# A nanobody against the flagellar protein FliT

The starting design is a 126-residue nanobody (VHH) that rests its CDR3 loop against the helices of FliT, a flagellar protein from Gammaproteobacteria. Every structure and effect described here comes from computational prediction and assessment of the interface, not from measurement.

Target: MSKPENHDKSITDQWISWKKILDASQQLVQLAEQKNWSRLERLQQDRDQLIEQFFLAQPHPELISKIQSDIKTICDQDRKIIQMVEKNREQLGAEAQRLKSMKNRIQQYVSTEKS

Starting nanobody: EVQLVESGGGLVQPGGSLRLSCAASGRTRSIYSMAWFRQAPGQEREFVAGIVLSSGRTLYADSVRGRFTNSRDNSKNTLYLQMNSLRAEDTAVYYCAAGEHLTARFILYPDAFDYWGQGTLVTVSS

In silico complex, binder last:
């Protein structure tokens, strides 16, 4: 009878740990939508720790199919986050290039006026 | 979007060495991980070695640990696999993969990768 309790605890503990990873992954999407990059970075580090801890042991065979499916989902979510980050960088880069171009035009104008 | 081109495969004797290269081009800024997988005839693709680009952290399959080493150049656009002490069971087509995901641990899973190279054949035979 000692084996059934340990078996149930092991599967339940792995599921609870995995659910924390799923919840963190969903929250990362929300933080990216809010453009909360500092909290996103901190939560991503926390999720990395949770994932590393989870895979110290082999997943229970009963969980493997669910985990593989969830990995695909998490990777799709992460792809969306990366797209949001890259779009934000491109937007900021475009603003910086416009400001640099405006500074160059202003400097040319000021130089022409002095001459 | 991203193109991966492997090179460096060939015929080598057991105990020999090869160095594989994977050159990435295109929108490489979004790549967070790269990995090597291999496929022997009649087998499923299996993980060999991987790297999380931001941290430089590497992971290895138990079957190659101590014999294979991942590395990158300073540009971070080319992944190398130094393969030493090669064995007959290392014979396979080696594929480079790249992913746009944030987690290092998932590099063990092919489903986590968006881009794949065409493969380079490594044959270990006397």
């Amino acid at each position: 009878m000692s084996k059934p309790e340990n078996h149930d605890k092991s599967i339940t503990d792995q599921w609870i740990s995995w659910k924390k990873i799923l919840d963190a992954s969903q929250q990362l999407v929300q933080l990216a939508e809010q453009k909360n990059w500092s909290r996103l970075e901190r939560l991503q580090q926390d999720r990395d720790q949770l994932i590393e801890q989870f895979f110290l042991a082999q997943p229970h065979p009963e969980l493997i199919s669910k985990i593989q499916s969830d990995i695909k989902t998490i990777c799709d979510q992460d792809r969306k986050i990366i797209q949001m980050v890259e779009k934000n960088r491109e937007q900021l880069g475009a603003e910086a290039q416009r400001l640099k171009s405006m500074k160059n035009r202003i400097q040319q104008y000021v130089s022409t006026e002095k001459s | 979007e991203v193109q991966l081109v492997e090179s460096g495969g060939g015929l080598v004797q057991p105990g020999g060495s090869l160095r594989l290269s994977c050159a990435a081009s295109g929108r490489t800024r979004s790549i967070y991980s790269m990995a090597w997988f291999r496929q022997a005839p009649g087998q499923e693709r299996e993980f060999v070695a991987g790297i999380v680009l931001s941290s430089g952290r590497t992971l290895y399959a138990d079957s190659v640990r101590g014999r294979f080493t991942n590395s990158r150049d300073n540009s971070k656009n080319t992944l190398y696999l130094q393969m030493n002490s090669l064995r007959a069971e290392d014979t396979a087509v080696y594929y480079c993969a790249a992913g746009e995901h944030l987690t290092a641990r998932f590099i063990l899973y092919p489903d986590a990768f968006d881009y794949w190279g065409q493969g380079t054949l490594v044959t270990v035979s006397s």

Residues are numbered sequentially along each chain, without an antibody numbering scheme. The nanobody's F106 sits among FliT's W18, I51, F55, I71, I74 and C75, with the nanobody's R105 and Y109 alongside. Its L102 lies near FliT's I82, and its E100 and D114 meet FliT's R79. Each mutant is built on and compared with the reference, the best design so far. All swaps are in the nanobody, and the residues they contact belong to FliT.

1. L102 touches Q44, D78, I81 and I82, and F106 lies in the hydrophobic patch around I51 and I71. What follows from L102→V with F106→G? The pair is expected to reduce affinity sharply, and the mutant has no reliable placement on FliT. Both swaps shrink nonpolar side chains, probably leaving too little surface to bury.

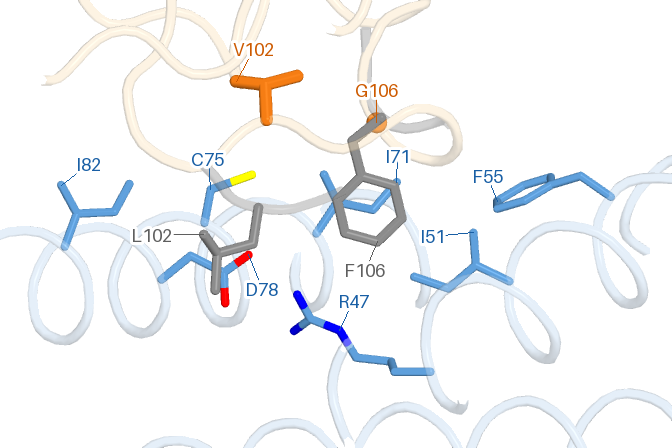
F106→G and L102→V laid onto the earlier pose near FliT's I51, F55 and I82, with old side chains gray, new ones orange and target residues blue. Here and below, any dashes link polar atoms that lie close in one sampled model; the text follows the consensus of the predictions, so the two can differ.

2. Y32 in CDR1 has no lasting contact, while F106 reaches W18 and its neighbors. How do Y32→T and F106→Q fare? A large drop in affinity is expected, again without a dependable pose. A polar amide likely suits the hydrophobic patch poorly, though Y32 could also matter by supporting the loops.

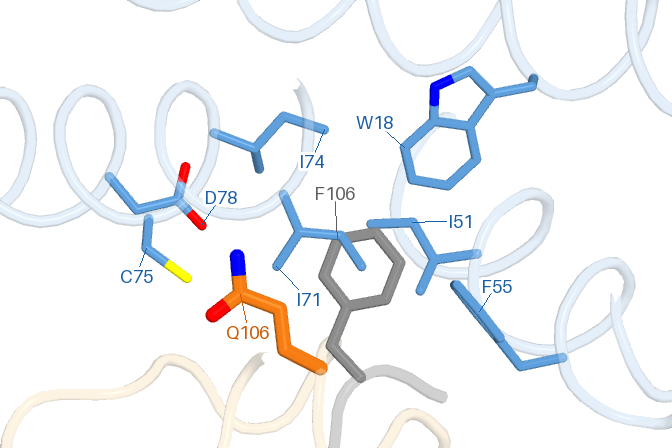
F106→Q beside FliT's W18, I51, F55 and I71.

3. What if L102→I, beside I81 and I82, joins F106→L, beside I71 and I74? This mutant is expected to reduce affinity, less severely than the previous two. Its pose is also uncertain. Both sites stay hydrophobic, which suggests that size and shape matter too.

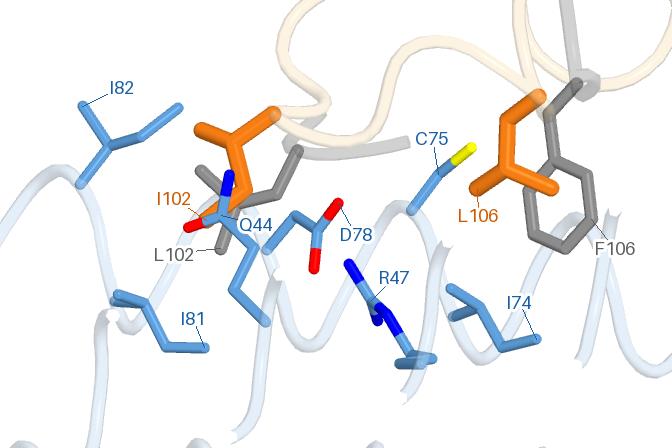
L102→I and F106→L near FliT's I74, C75, D78 and I82.

4. F106 contacts nonpolar side chains, and D114 forms a salt bridge with R79. What do F106→D and D114→Q do? Expected affinity falls steeply, and no trustworthy pose emerges. Burying a carboxylate and neutralizing a salt bridge could each be costly.

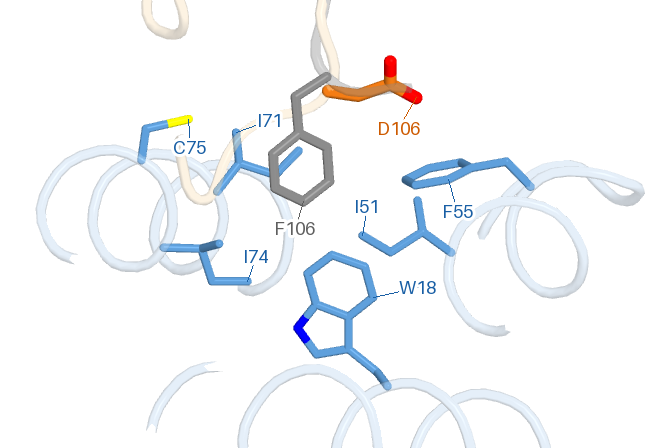
F106→D laid onto the earlier pose among FliT's W18, I51, F55 and I74.

5. L102 lies against Q44, D78, I81 and I82, with a backbone hydrogen bond to D78. How does L102→F alone compare? It is expected to enhance affinity and becomes the reference. F102 keeps those contacts, and neighboring T103 gains a hydrogen bond to R47. In this pose, the ring may fill the site more fully.

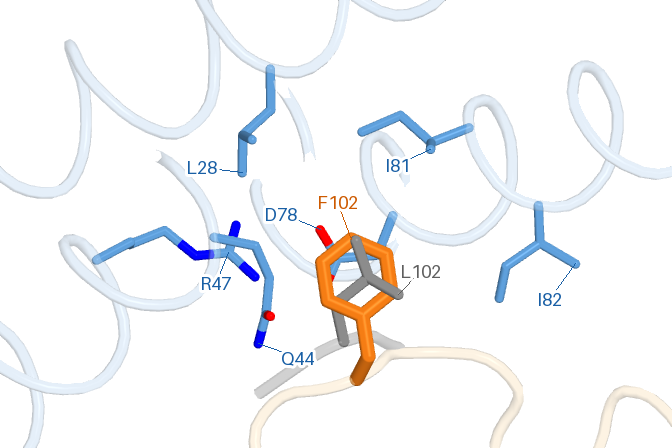
L102→F near FliT's Q44, R47, D78 and I82.

6. F102 sits by I82, F106 occupies its patch, D111 grazes Q68 and K72, and D114 pairs with R79. What comes of F102→A, F106→Y, D111→N and D114→Q? The set is expected to reduce affinity greatly, and the mutant cannot be placed with confidence. Lost bulk, a hydroxyl in a nonpolar site and lost charges are all plausible causes.

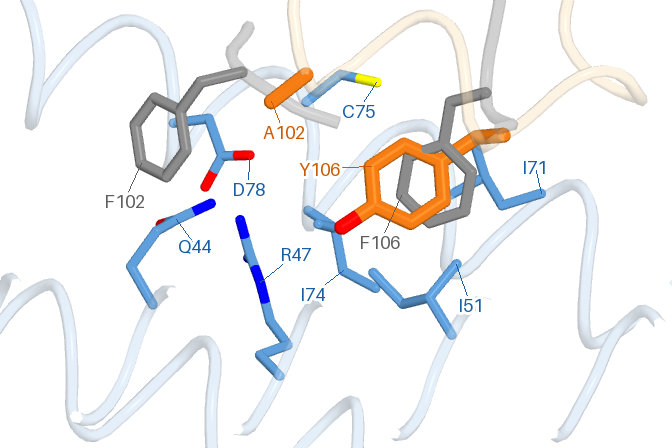
F106→Y and F102→A near FliT's R47, I51, I74 and D78.

7. T103 hydrogen-bonds to R47 and touches I51, while R105 meets I51 and F55 and forms a salt bridge with E52. What about T103→I with R105→P? Together they are expected to enhance affinity, giving a new reference. I103 rests on I51, and P105 on I51, E52 and F55. The polar links disappear, as does F102's hold on D78 and I81. Nonpolar cover for I51, perhaps with a stiffer loop, seems to outweigh those losses.

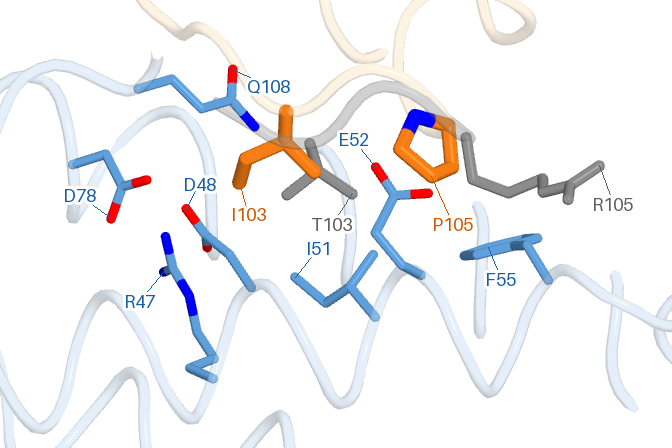
R105→P and T103→I near FliT's R47, I51, E52 and F55.

8. D114 pairs with R79 but lies close to the like-charged D76. Does D114→E make a difference? Affinity is expected to stay about the same, so D114 remains. E114 keeps the salt bridge and leans against R79, suggesting that either acid can serve.

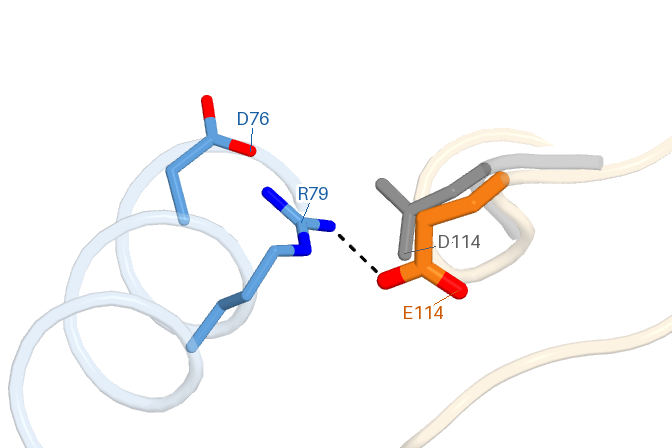
D114→E beside FliT's D76 and R79.

9. I31 makes no stable contact, F102 now only brushes Q44, Y109 meets F55, Q68 and I71, and D111 touches Q68. What happens with I31→N, F102→L, Y109→F and D111→P? The combination is expected to enhance affinity and takes over as the reference. F109 and P111 keep their predecessors' partners, L102 skims C75 and R79, and N31 stays off the interface. As the pose shifts, H101 moves from C75 to I82, I103 reaches D48, and A112's backbone hydrogen-bonds to R79. Less polarity around F55 and Q68 may help, but no single swap can take the credit.

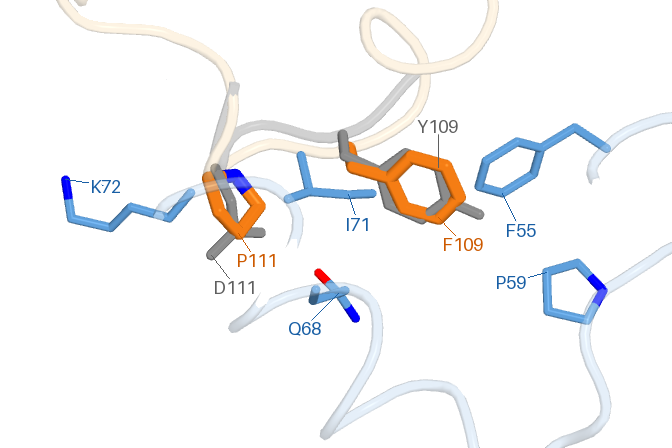
Y109→F and D111→P near FliT's F55, Q68 and I71.

10. R29 in CDR1 has no regular partner, and P110 just grazes Q68. What is the effect of R29→F with P110→G? These swaps are expected to reduce affinity. Neither new residue holds a contact, and the nanobody shifts: H101 leaves I82, while I103 trades D48 and I51 for D78. Either swap might be altering how the loops sit.

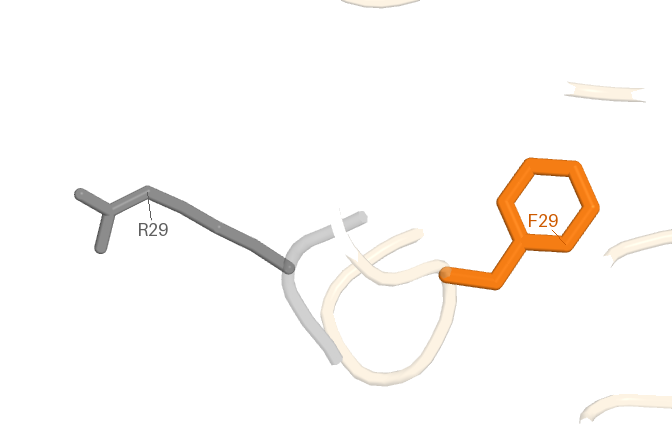
R29→F, with the old binder laid onto the new pose and no FliT residue close enough to draw.

11. H101 rests against I82, and A104 lightly touches E52. How does a mutant with H101→F and A104→E do? Much lower affinity is expected. F101 only skims C75, E104 finds no partner, and the shifted pose separates I103 from I51 and P105 from F55. Repulsion between E104 and FliT's E52 may contribute, as may a poor fit for F101.

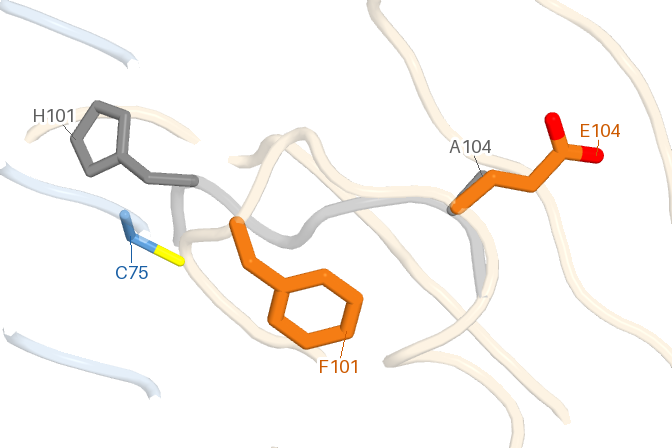
H101→F and A104→E near FliT's C75, with the old binder laid onto the new pose.

12. What does R29→F do by itself, at a position away from the interface? It is expected to reduce affinity strongly, more than it did alongside P110→G. F29 still makes no stable contact, yet H101 loses I82 and I103 slides from D48 and I51 to C75 and D78. The contacts do not reveal why this swap moves the pose.

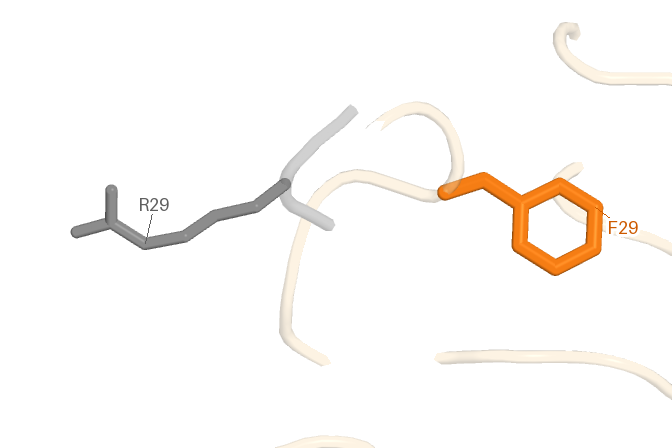
R29→F alone, with the old binder laid onto the new pose and no FliT residue within drawing range.

13. E100's backbone hydrogen-bonds to R79, H101 meets I82, A104 brushes E52, and I107 has no lasting contact. What results from E100→R, H101→F, A104→I and I107→F? Predicted affinity drops heavily, with no credible pose. R100 would bring positive charge near FliT's R79, and the added bulk may crowd the loop.

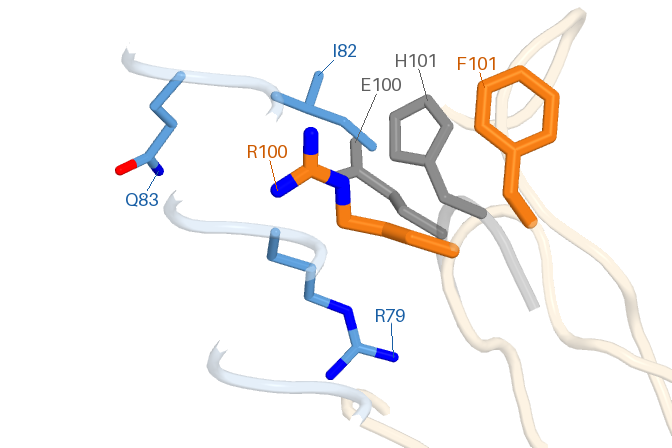
E100→R and H101→F laid onto the earlier pose near FliT's R79, I82 and Q83.

14. G99 grazes R79, A112's backbone bonds to it, and F106 and F109 share F55 and I71. How do G99→Y, F106→V, F109→W and A112→Y turn out? They are expected to reduce affinity by a wide margin, leaving the pose unresolved. Valine probably underfills the patch, while the larger rings elsewhere may not fit.

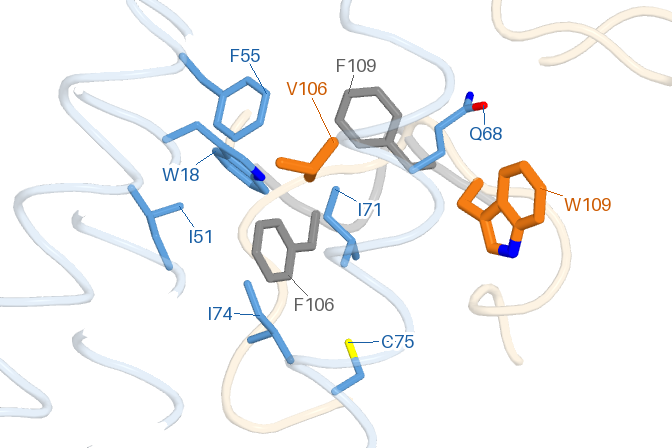
F106→V and F109→W among FliT's W18, F55, Q68 and I71.

15. P111 sits against Q68. What does P111→Y bring? A large loss of affinity is expected. Y111 touches I64 and Q68 and forms a backbone hydrogen bond to Q68, but the pose moves, pulling H101 off I82 and I103 off D48 and I51. The bulkier, less constrained residue seems to gain local contacts at the expense of the rest of the loop.

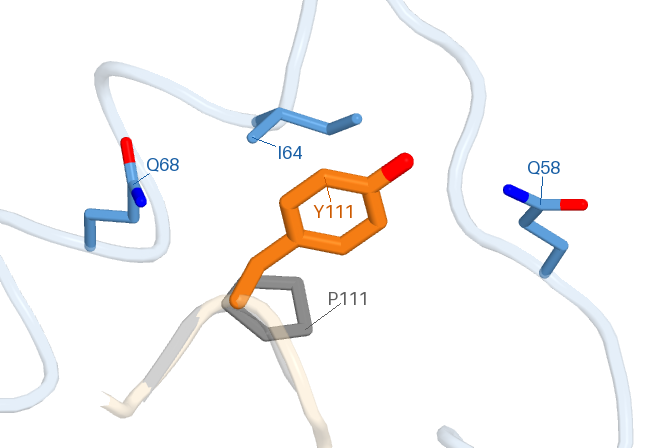
P111→Y near FliT's Q58, I64 and Q68, with the old binder laid onto the new pose.

16. Neither L108 nor F113 is in steady contact with FliT. What follows from L108→R with F113→W? This pair is expected to reduce affinity substantially. Neither new side chain engages the target, but the nanobody shifts, its framework E44 meeting Q58 while H101 loses I82 and I103 loses I51. The original residues may brace CDR3 from within, although the contacts leave this open.

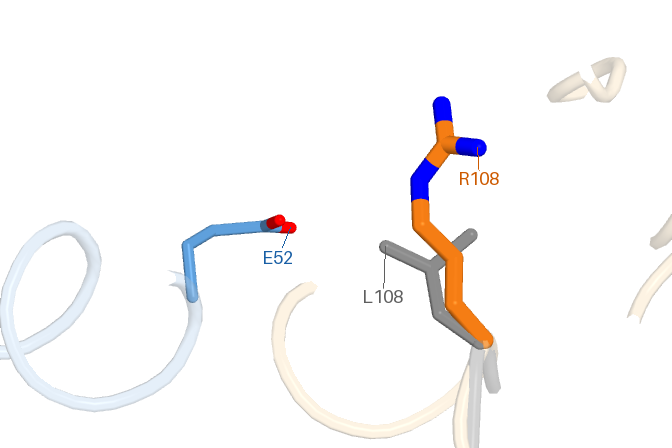
L108→R near FliT's E52, with the old binder laid onto the new pose.

17. E100 bonds to R79 through its backbone, H101 touches I82, L108 lacks a partner, and P110 brushes Q68. What about E100→R, H101→F, L108→K and P110→G? The mutant is expected to bind far more weakly. R100 and G110 hold no contacts, while F101 and K108 only graze C75 and F55, respectively. In the shifted pose, P105 leaves F55 and F109 leaves Q68. Repulsion from R79 and a looser loop are possible reasons.

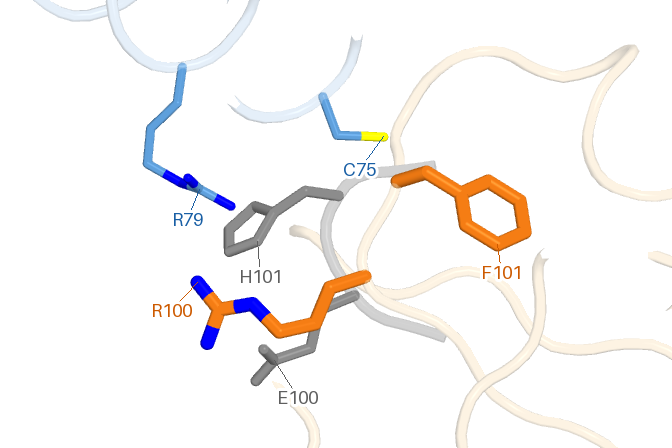
H101→F and E100→R near FliT's C75 and R79, with the old binder laid onto the new pose.

The best design is mutant 9, which has a confidently modelled interface and is expected to bind far more strongly than the start. It carries I31→N, T103→I, R105→P, Y109→F and D111→P, with position 102 back to leucine.

Final nanobody: EVQLVESGGGLVQPGGSLRLSCAASGRTRSNYSMAWFRQAPGQEREFVAGIVLSSGRTLYADSVRGRFTNSRDNSKNTLYLQMNSLRAEDTAVYYCAAGEHLIAPFILFPPAFDYWGQGTLVTVSS

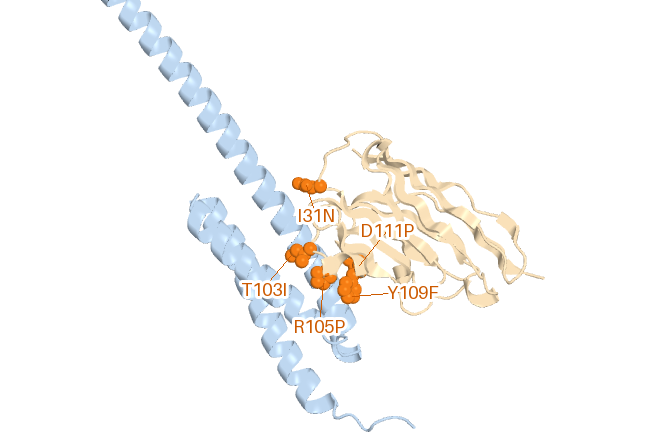
The final complex, with FliT pale blue, the nanobody pale orange and the side chains that differ from the start as orange spheres.

Against FliT, the predictions favor a CDR3 that covers the hydrophobic patch of W18, I51, F55, I71, I74 and C75. The nanobody's F106 is at its center, and every mutant replacing it fares worse, though each carries other swaps too. Around it they favor nonpolar side chains: I103 and P105 over FliT's I51, F109 against F55 and I71, and a compact P111 by Q68. At the edges, the nanobody's H101 meets I82 and its CDR2 residue R57 forms a salt bridge with E52. FliT's R79 takes backbone hydrogen bonds from the nanobody's E100 and A112 and pairs with either acid at 114.

The predictions disfavor tyrosine at 111 and phenylalanine at 29, each tested alone. From combined swaps, they also caution against small or polar residues at 106, positive charge at 100 or 108, phenylalanine at 101, acid at 104 and glycine at 110. Even positions that do not touch FliT need care, since swaps there can displace the whole loop.